Side-chain swaps in a minibinder against a bacterial Activator of Hsp90 ATPase homologue 1/2-like protein

The target is a bacterial Activator of Hsp90 ATPase homologue 1/2-like C-terminal domain-containing protein.

Target sequence: MSKSLIVNNNIRIDAPVARVWEVLTKPEYIRQWDSLPEDFGDYEIHPATVIEWPGYSKMQVVEFELNKTLKYSLFVPAWKDEEITNVGYTYNLSVDENGYTWLGIEIGDFAILTEGDKYYEESITFGETASQKIKQLSEAGYRNT

Starting minibinder sequence: MEVLEKIKELLKKYPYSTPTIPLIAMEDIVKENPSDEEIEEALRILDRLEKSYDKQEEEQRRQ

Here is the predicted structure of the unmutated complex.
Amino acid sequence: MSKSLIVNNNIRIDAPVARVWEVLTKPEYIRQWDSLPEDFGDYEIHPATVIEWPGYSKMQVVEFELNKTLKYSLFVPAWKDEEITNVGYTYNLSVDENGYTWLGIEIGDFAILTEGDKYYEESITFGETASQKIKQLSEAGYRNT
Amino acid sequence: MEVLEKIKELLKKYPYSTPTIPLIAMEDIVKENPSDEEIEEALRILDRLEKSYDKQEEEQRRQ
Repeated sequence: MSKSLIVNNNIRIDAPVARVWEVLTKPEYIRQWDSLPEDFGDYEIHPATVIEWPGYSKMQVVEFELNKTLKYSLFVPAWKDEEITNVGYTYNLSVDENGYTWLGIEIGDFAILTEGDKYYEESITFGETASQKIKQLSEAGYRNT
Repeated sequence: MEVLEKIKELLKKYPYSTPTIPLIAMEDIVKENPSDEEIEEALRILDRLEKSYDKQEEEQRRQ
């Protein structure tokens, strides 16, 4: 029996998928639902983007499909295991058959980490807060709330 | 210690906006004989985060 420590949030957002993508990729919005290092600047997330807190964590974009998928691979030096390459953040956008936009946030899998429970529990909180803030920011421009 | 207290303070003040992963990693580093440079760098980062969050909260109150 294997266990998994994956955080999932899936919410409907009453805004066009392209608007939600802007909220996921423009630093002016990202700073409102997450944090960026001070020296990151104002360039939009792109396929070569690295978000790094030197010595603490690094997030590398590993999938980038406009209006569909943004995925980061997470590296944390304190984990001391070079083969940990499947822990990260995945943001998925879709439009259902009724035209509604859906955001899925997947964080993990932390089960391969010795102290994975700690990272998993804190990521539950982030997933809940980030999904709600992304929704608020996306919908504010379209007044569909 | 000063860094751990500051992390706790920041998480209490901004529990949902704080960058979780780098703060957990920071805790692990400072618990294991940190150098003076590591301590000062950690405090600098935490101060910048708090100021950034304070600015964001101030802007939201004006709405």

All structures and binding effects described here are computed predictions, not measurements.

The first candidate makes the swap Ala25→Asp in the binder's second helix, where the alanine lightly brushes target Val76 and Tyr119. With this swap, the binder ends up binding worse in the prediction, and the starting design remains the running best. The variant cannot be placed on the target reliably, so its contacts are unknown. A plausible reason for the loss is the cost of stripping water from a carboxylate beside largely nonpolar side chains.

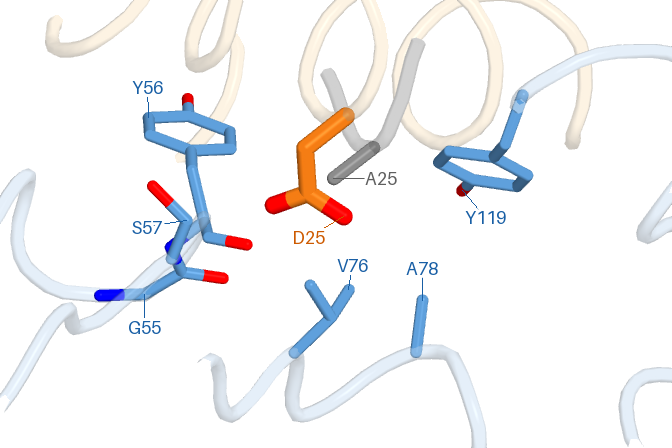
Binder Ala25→Asp is overlaid on the earlier pose, with the old side chain in gray, the new one in orange and target residues, including Tyr56, Val76 and Tyr119, in blue. These views use one predicted model apiece and draw its polar contacts as dashes; the text follows the consensus of the predictions, so the two can differ.

In the same helix, Pro22→Tyr replaces a proline that rests against target Tyr56 and Ser57. The change seems to do almost nothing to predicted binding and is not kept. The new tyrosine retains target Tyr56 but not Ser57. Elsewhere, binder Gln60 gains target Gln32, while contacts with target Thr125 and Ser35 lapse, so gains and losses may cancel.

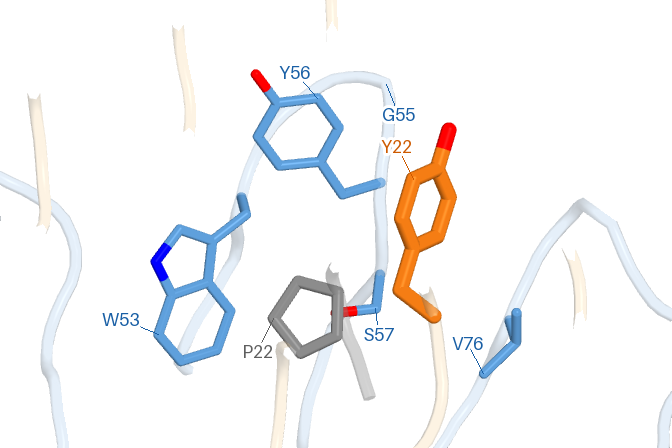
Binder Pro22→Tyr is shown with target Trp53, Tyr56 and Ser57.

Ile29→Pro + Ile45→Val alters a second-helix residue with no stable target contact and a third-helix residue that leans on target Tyr56. Relative to the running best, the pair gives a roughly equivalent predicted binder and is set aside. Binder Pro29 grazes target Ala78, and binder Val45 meets target Gly55 and Tyr56. The valine may preserve enough of the isoleucine's contact, although neither swap is tested alone.

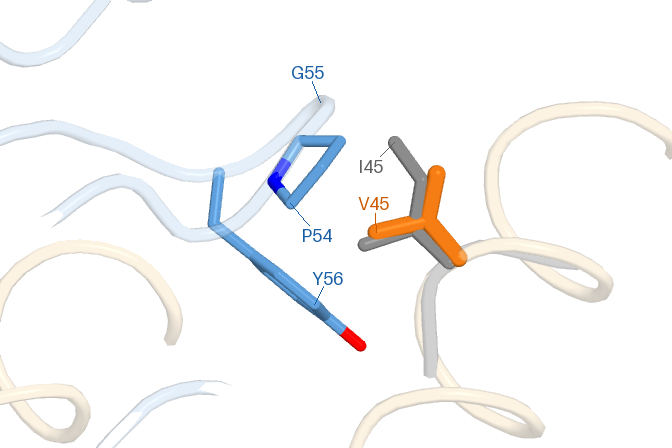
Binder Ile45→Val is shown with target Pro54, Gly55 and Tyr56, with the old binder overlaid on the new pose.

Glu41→Asn + Lys55→Ile changes two third-helix residues, neither of which touches the target consistently. Here the binder ends up with better predicted binding, and this candidate becomes the running best. Binder Ile55 lies against target Arg31 and Glu38, whereas binder Asn41 only skims target Gly55. Binder Arg48 gains a salt bridge to target Asp39, and binder Gln56 trades a hydrogen bond to the backbone of target Arg31 for one to target Ser35. The third helix may sit better with isoleucine covering the hydrocarbon stems of charged side chains, but the credit belongs to the pair.

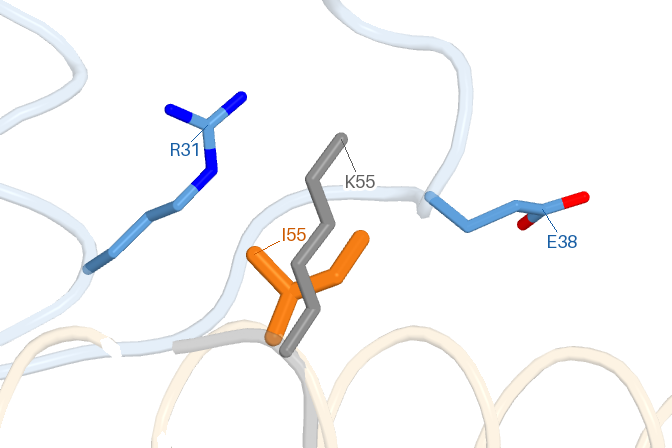
Binder Lys55→Ile is shown with target Arg31 and Glu38, with the old binder overlaid on the new pose.

Ala25→Val enlarges a second-helix alanine that now sits just within reach of target Val76, Ala78, Trp79 and Tyr119. The change seems to help predicted binding and is carried forward. Valine nestles against target Tyr56 and Val76, while binder Ile21 gains target Leu74 and Phe110. Although the backbone of binder Pro19 and Leu23 loses hydrogen bonds to target Tyr56, filling a nonpolar gap probably outweighs this, a reading that also fits the poorer result with aspartate.

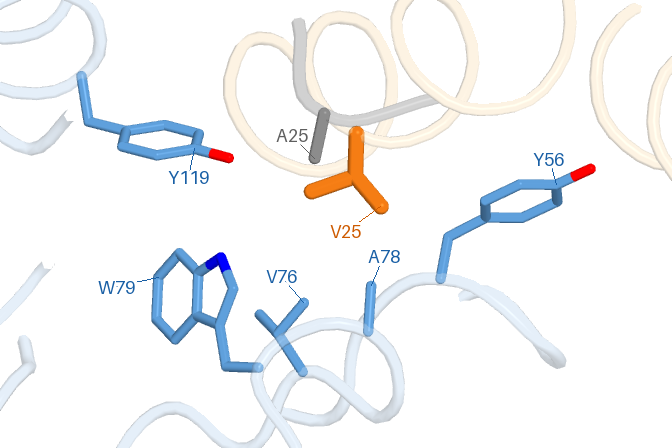
Binder Ala25→Val is shown with target Tyr56, Val76 and Tyr119.

Next door, Ile24→Val shortens a side chain that lies across target Lys118, Tyr119 and Glu122. Relative to the running best, this makes a far poorer predicted binder, and it is dropped. Valine keeps target Lys118 and Glu122 but misses Tyr119, and binder Thr20 loses its contact with target Glu122. The extra carbon of isoleucine appears to supply the reach to the aromatic ring.

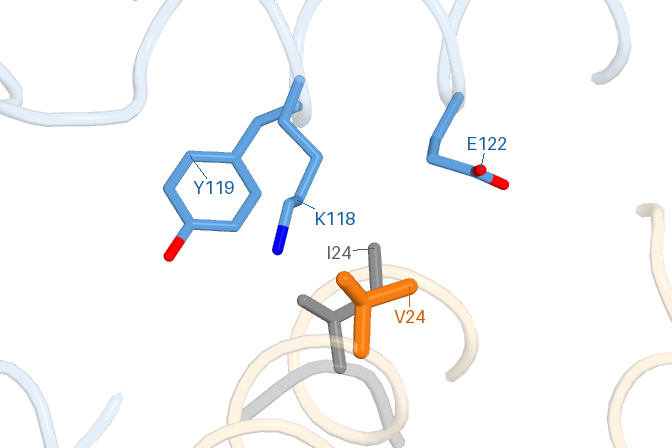
Binder Ile24→Val is shown with target Lys118, Tyr119 and Glu122.

Thr18→Ser + Met26→Ile also falls in the second helix. The threonine hydrogen-bonds to target Asp34 and fits among target Asp34, Met59, Tyr89 and Phe126, while the methionine touches target Tyr56. With this pair, the binder is predicted to end up binding worse, so neither swap is kept. Serine preserves the hydrogen bonds but loses the close fit against target Asp34 and Met59, and isoleucine still reaches target Tyr56. The missing threonine methyl group is a likely cause, though the other swap may contribute.

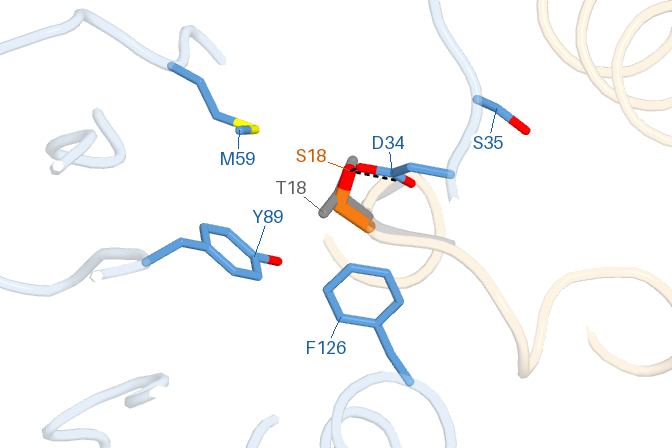
Binder Thr18→Ser is shown with target Asp34, Met59, Tyr89 and Phe126.

In the third helix, Ile45→Met + Glu59→Ala replaces an isoleucine that contacts target Trp53 and Tyr56 and a glutamate at the fringe of target Glu28, Arg31 and Gln32. The change seems to help computed binding, and both swaps join the running best. Methionine keeps both aromatic partners and adds target Pro54, alanine settles against target Arg31, and binder Arg48 gains a salt bridge to target Glu38. The flexible methionine may follow the surface more closely, and removing a negative charge near target Glu28 may also help.

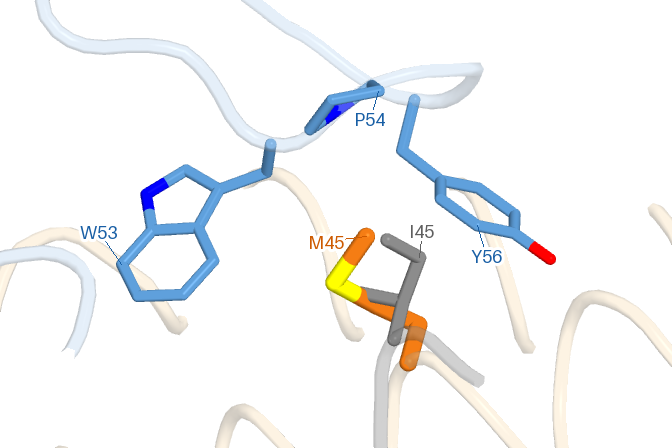
Binder Ile45→Met is shown with target Trp53, Pro54 and Tyr56.

Leu49→Phe + Ala59→Leu enlarges two third-helix residues that touch target Trp53 and Arg31, respectively. Relative to the running best, the result is a poorer predicted binder and is discarded. Each new side chain keeps the same partner without finding another. Meanwhile binder Val25, Ser52 and Gln56 lose their close fit to target Tyr56, Trp53 and Ser35, respectively, suggesting that the added bulk at one or both sites unsettles the interface.

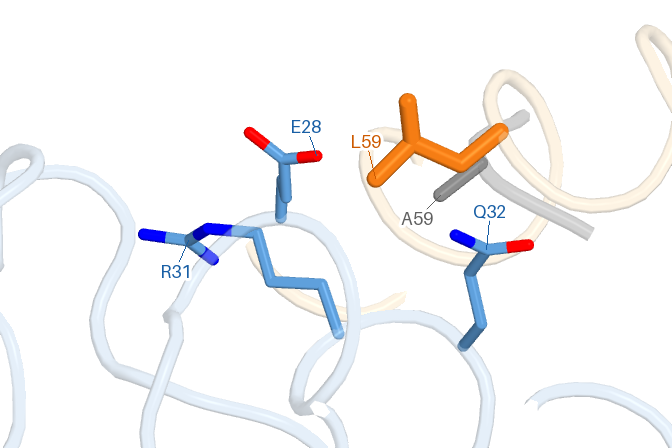
Binder Ala59→Leu is shown with target Glu28, Arg31 and Gln32.

Ser17→Asn lies in the loop before the binder's second helix, where serine sits against target Asp34. With asparagine there, the binder ends up with weaker predicted binding, so serine stays. The new residue makes no lasting target contact, the backbone of binder Thr18 loses its hydrogen bond to target Asp34, and the loop loses contacts with target Thr125 and Thr129. A small side chain is probably what lets this loop lie close.

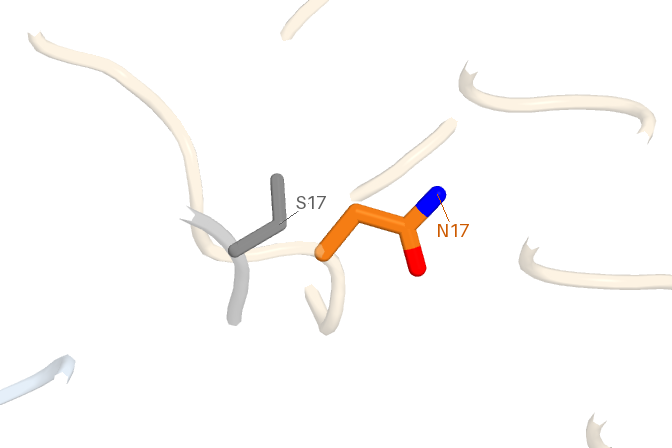
Binder Ser17→Asn is shown with the old binder overlaid on the new pose and no target residue near enough to draw.

Ile21→Ala + Lys31→Arg changes a second-helix isoleucine lodged among target Leu74, Phe110 and Tyr119, along with a lysine near the similarly charged target Lys118. The change seems to hurt predicted binding greatly and is rejected. Alanine only grazes target Leu74 and Tyr119, while arginine leaves the two positive charges close together. An emptied hydrophobic pocket is the likelier explanation, although the swaps are not separated.

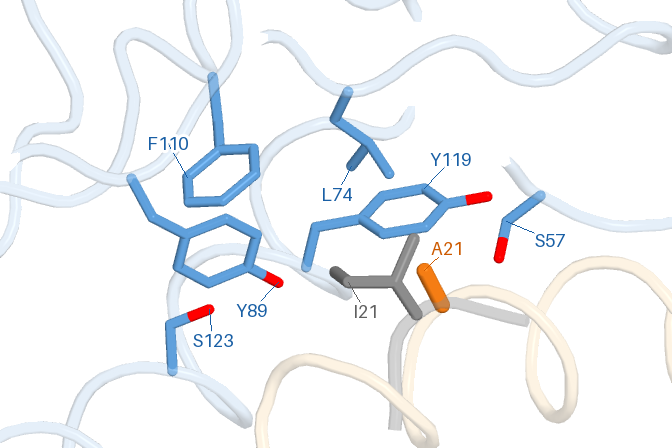
Binder Ile21→Ala is shown with target Leu74, Phe110 and Tyr119.

Lys31→Phe + Met45→Tyr replaces that same lysine near target Lys118 and the methionine spanning target Trp53, Pro54 and Tyr56. Relative to the running best, this makes a much poorer predicted binder, and neither swap is retained. Phenylalanine removes the like-charge pairing but finds no regular partner. Tyrosine keeps target Trp53 and Tyr56 but loses Pro54, and the contacts of the binder's loop shift. A rigid ring may fit poorly at binder position 45, though this pair alone cannot establish that.

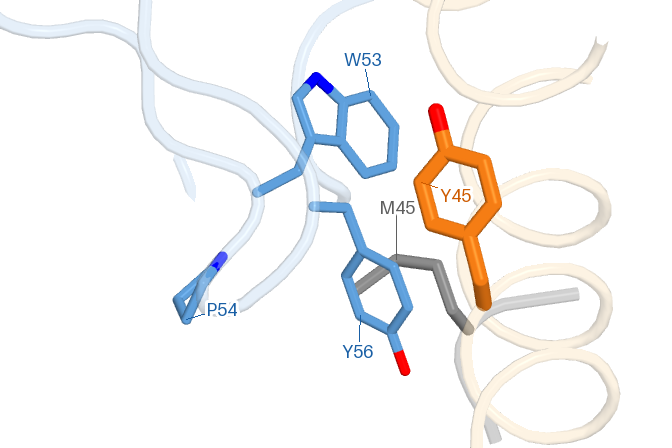
Binder Met45→Tyr is shown with target Trp53, Pro54 and Tyr56.

Met45→His alters only the methionine that touches target Trp53, Pro54 and Tyr56. The binder ends up binding far worse in the prediction, and the running best stands. Like tyrosine, histidine reaches both aromatic residues but not target Pro54. With no other contact changes apparent, a stiff, polar ring seems a poor substitute for a pliable, nonpolar chain.

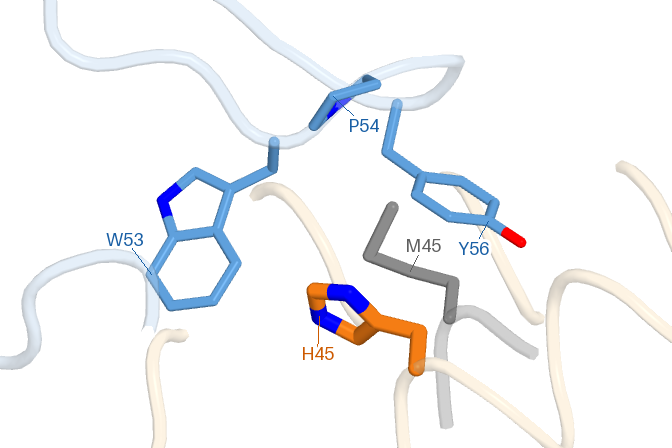
Binder Met45→His is shown with target Trp53, Pro54 and Tyr56.

Ile24→Val + Val25→Ala trims adjacent second-helix residues, the first touching target Lys118, Tyr119 and Glu122, the second target Tyr56, Val76 and Tyr119. The change seems to hurt modelled binding and is not adopted. Alanine retains only target Tyr119, while binder Val24 this time keeps all the isoleucine's partners. The penalty is milder than for Ile24→Val alone, perhaps because a smaller neighbour lets the helix settle toward target Tyr119, although the two candidates derive from different running bests.

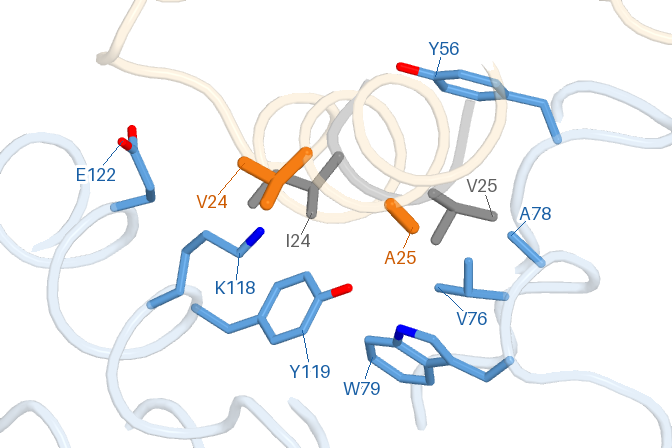
Binder Ile24→Val + Val25→Ala is shown with target Tyr56, Val76, Lys118, Tyr119 and Glu122.

Back in the binder's loop, Tyr16→His replaces a ring that rests on target Thr129. Relative to the running best, the swap yields a poorer predicted binder and is left behind. Histidine hydrogen-bonds to target Glu122 and touches target Thr125 and Phe126, but binder Pro15 loses target Thr125, and binder Val25 and Ile29 lose target Tyr56. The new local contacts may come at the expense of the wider fit.

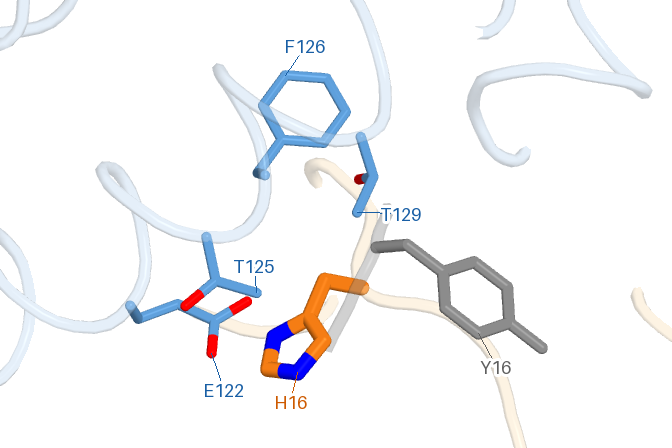
Binder Tyr16→His is shown with target Glu122, Thr125, Phe126 and Thr129.

Ala42→Gly removes the methyl group from a third-helix residue whose backbone hydrogen-bonds to target Tyr56. The binder ends up with worse predicted binding, so alanine remains. Glycine makes only faint contact with that tyrosine, and binder Val25 loses target Tyr56 and Tyr119. Since glycine could form the same backbone bond, the loss may reflect its tendency to loosen a helix.

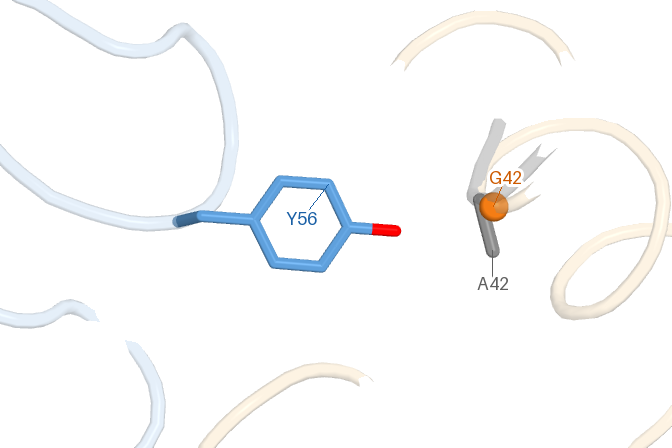
Binder Ala42→Gly is shown with target Tyr56.

Met45→Leu puts a branched nonpolar side chain where methionine lies along target Trp53, Pro54 and Tyr56. The change seems to hurt predicted binding and is not kept. Leucine holds the aromatic partners but misses target Pro54, as do the other alternatives tried here. Hydrophobicity alone therefore appears insufficient, and methionine's unbranched reach probably matters too.

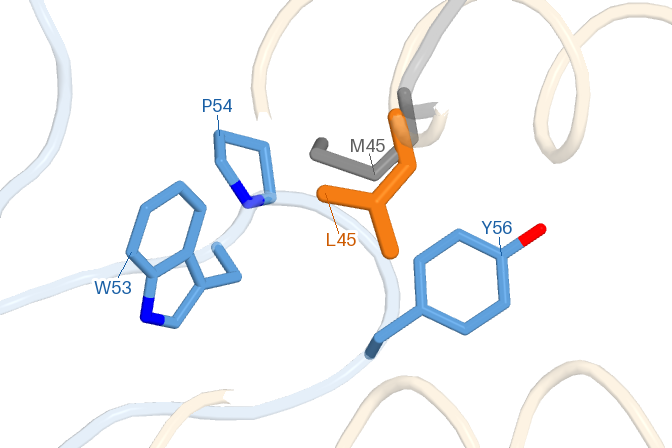
Binder Met45→Leu is shown with target Trp53, Pro54 and Tyr56.

The overall best design carries Ala25→Val + Glu41→Asn + Ile45→Met + Lys55→Ile + Glu59→Ala. It is predicted to bind far better than the starting design, and its interface is modelled with confidence.

Final sequence: MEVLEKIKELLKKYPYSTPTIPLIVMEDIVKENPSDEEIENALRMLDRLEKSYDIQEEAQRRQ

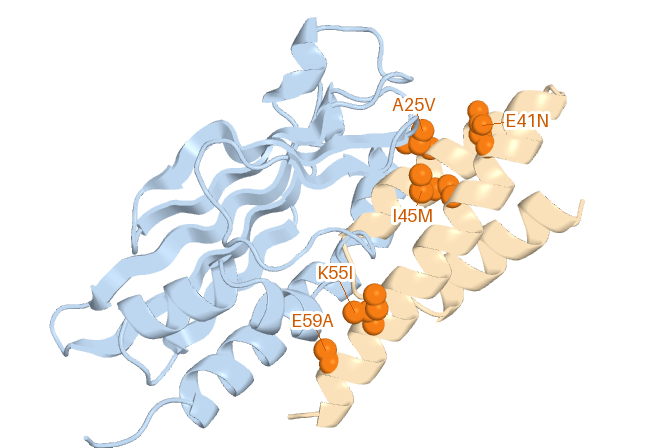
The final complex is shown with the target in pale blue, the binder in pale orange and the side chains that differ from the start as orange spheres.

The predictions favor a binder with closely fitted nonpolar side chains at the centre of its interface. In the second helix, these are Ile21 against target Leu74, Phe110 and Tyr119, Ile24 across target Lys118, Tyr119 and Glu122, and Val25 beside target Tyr56 and Val76. In the third, they favor a flexible Met45 spanning target Trp53, Pro54 and Tyr56, and alanine over glycine at binder position 42. Around the start of the second helix, they favor tyrosine at position 16, a small serine at 17 and probably a threonine at 18, which both hydrogen-bonds to target Asp34 and fills the space beside it. Along the polar edge, binder Arg48 pairs with target Glu38 and Asp39, with binder Ile55 and Ala59 nearby. The preferences at binder positions 18, 21, 55 and 59 rest on paired swaps and are less certain.

The predictions disfavor aspartate at binder position 25, shortened side chains at 24 and probably 21, rings or leucine in place of Met45, and added bulk at 49 and 59 together. A new contact is not enough in itself, since it may displace others, and the favored side chains are those that fill the available space while leaving both helices and the loop seated on the target.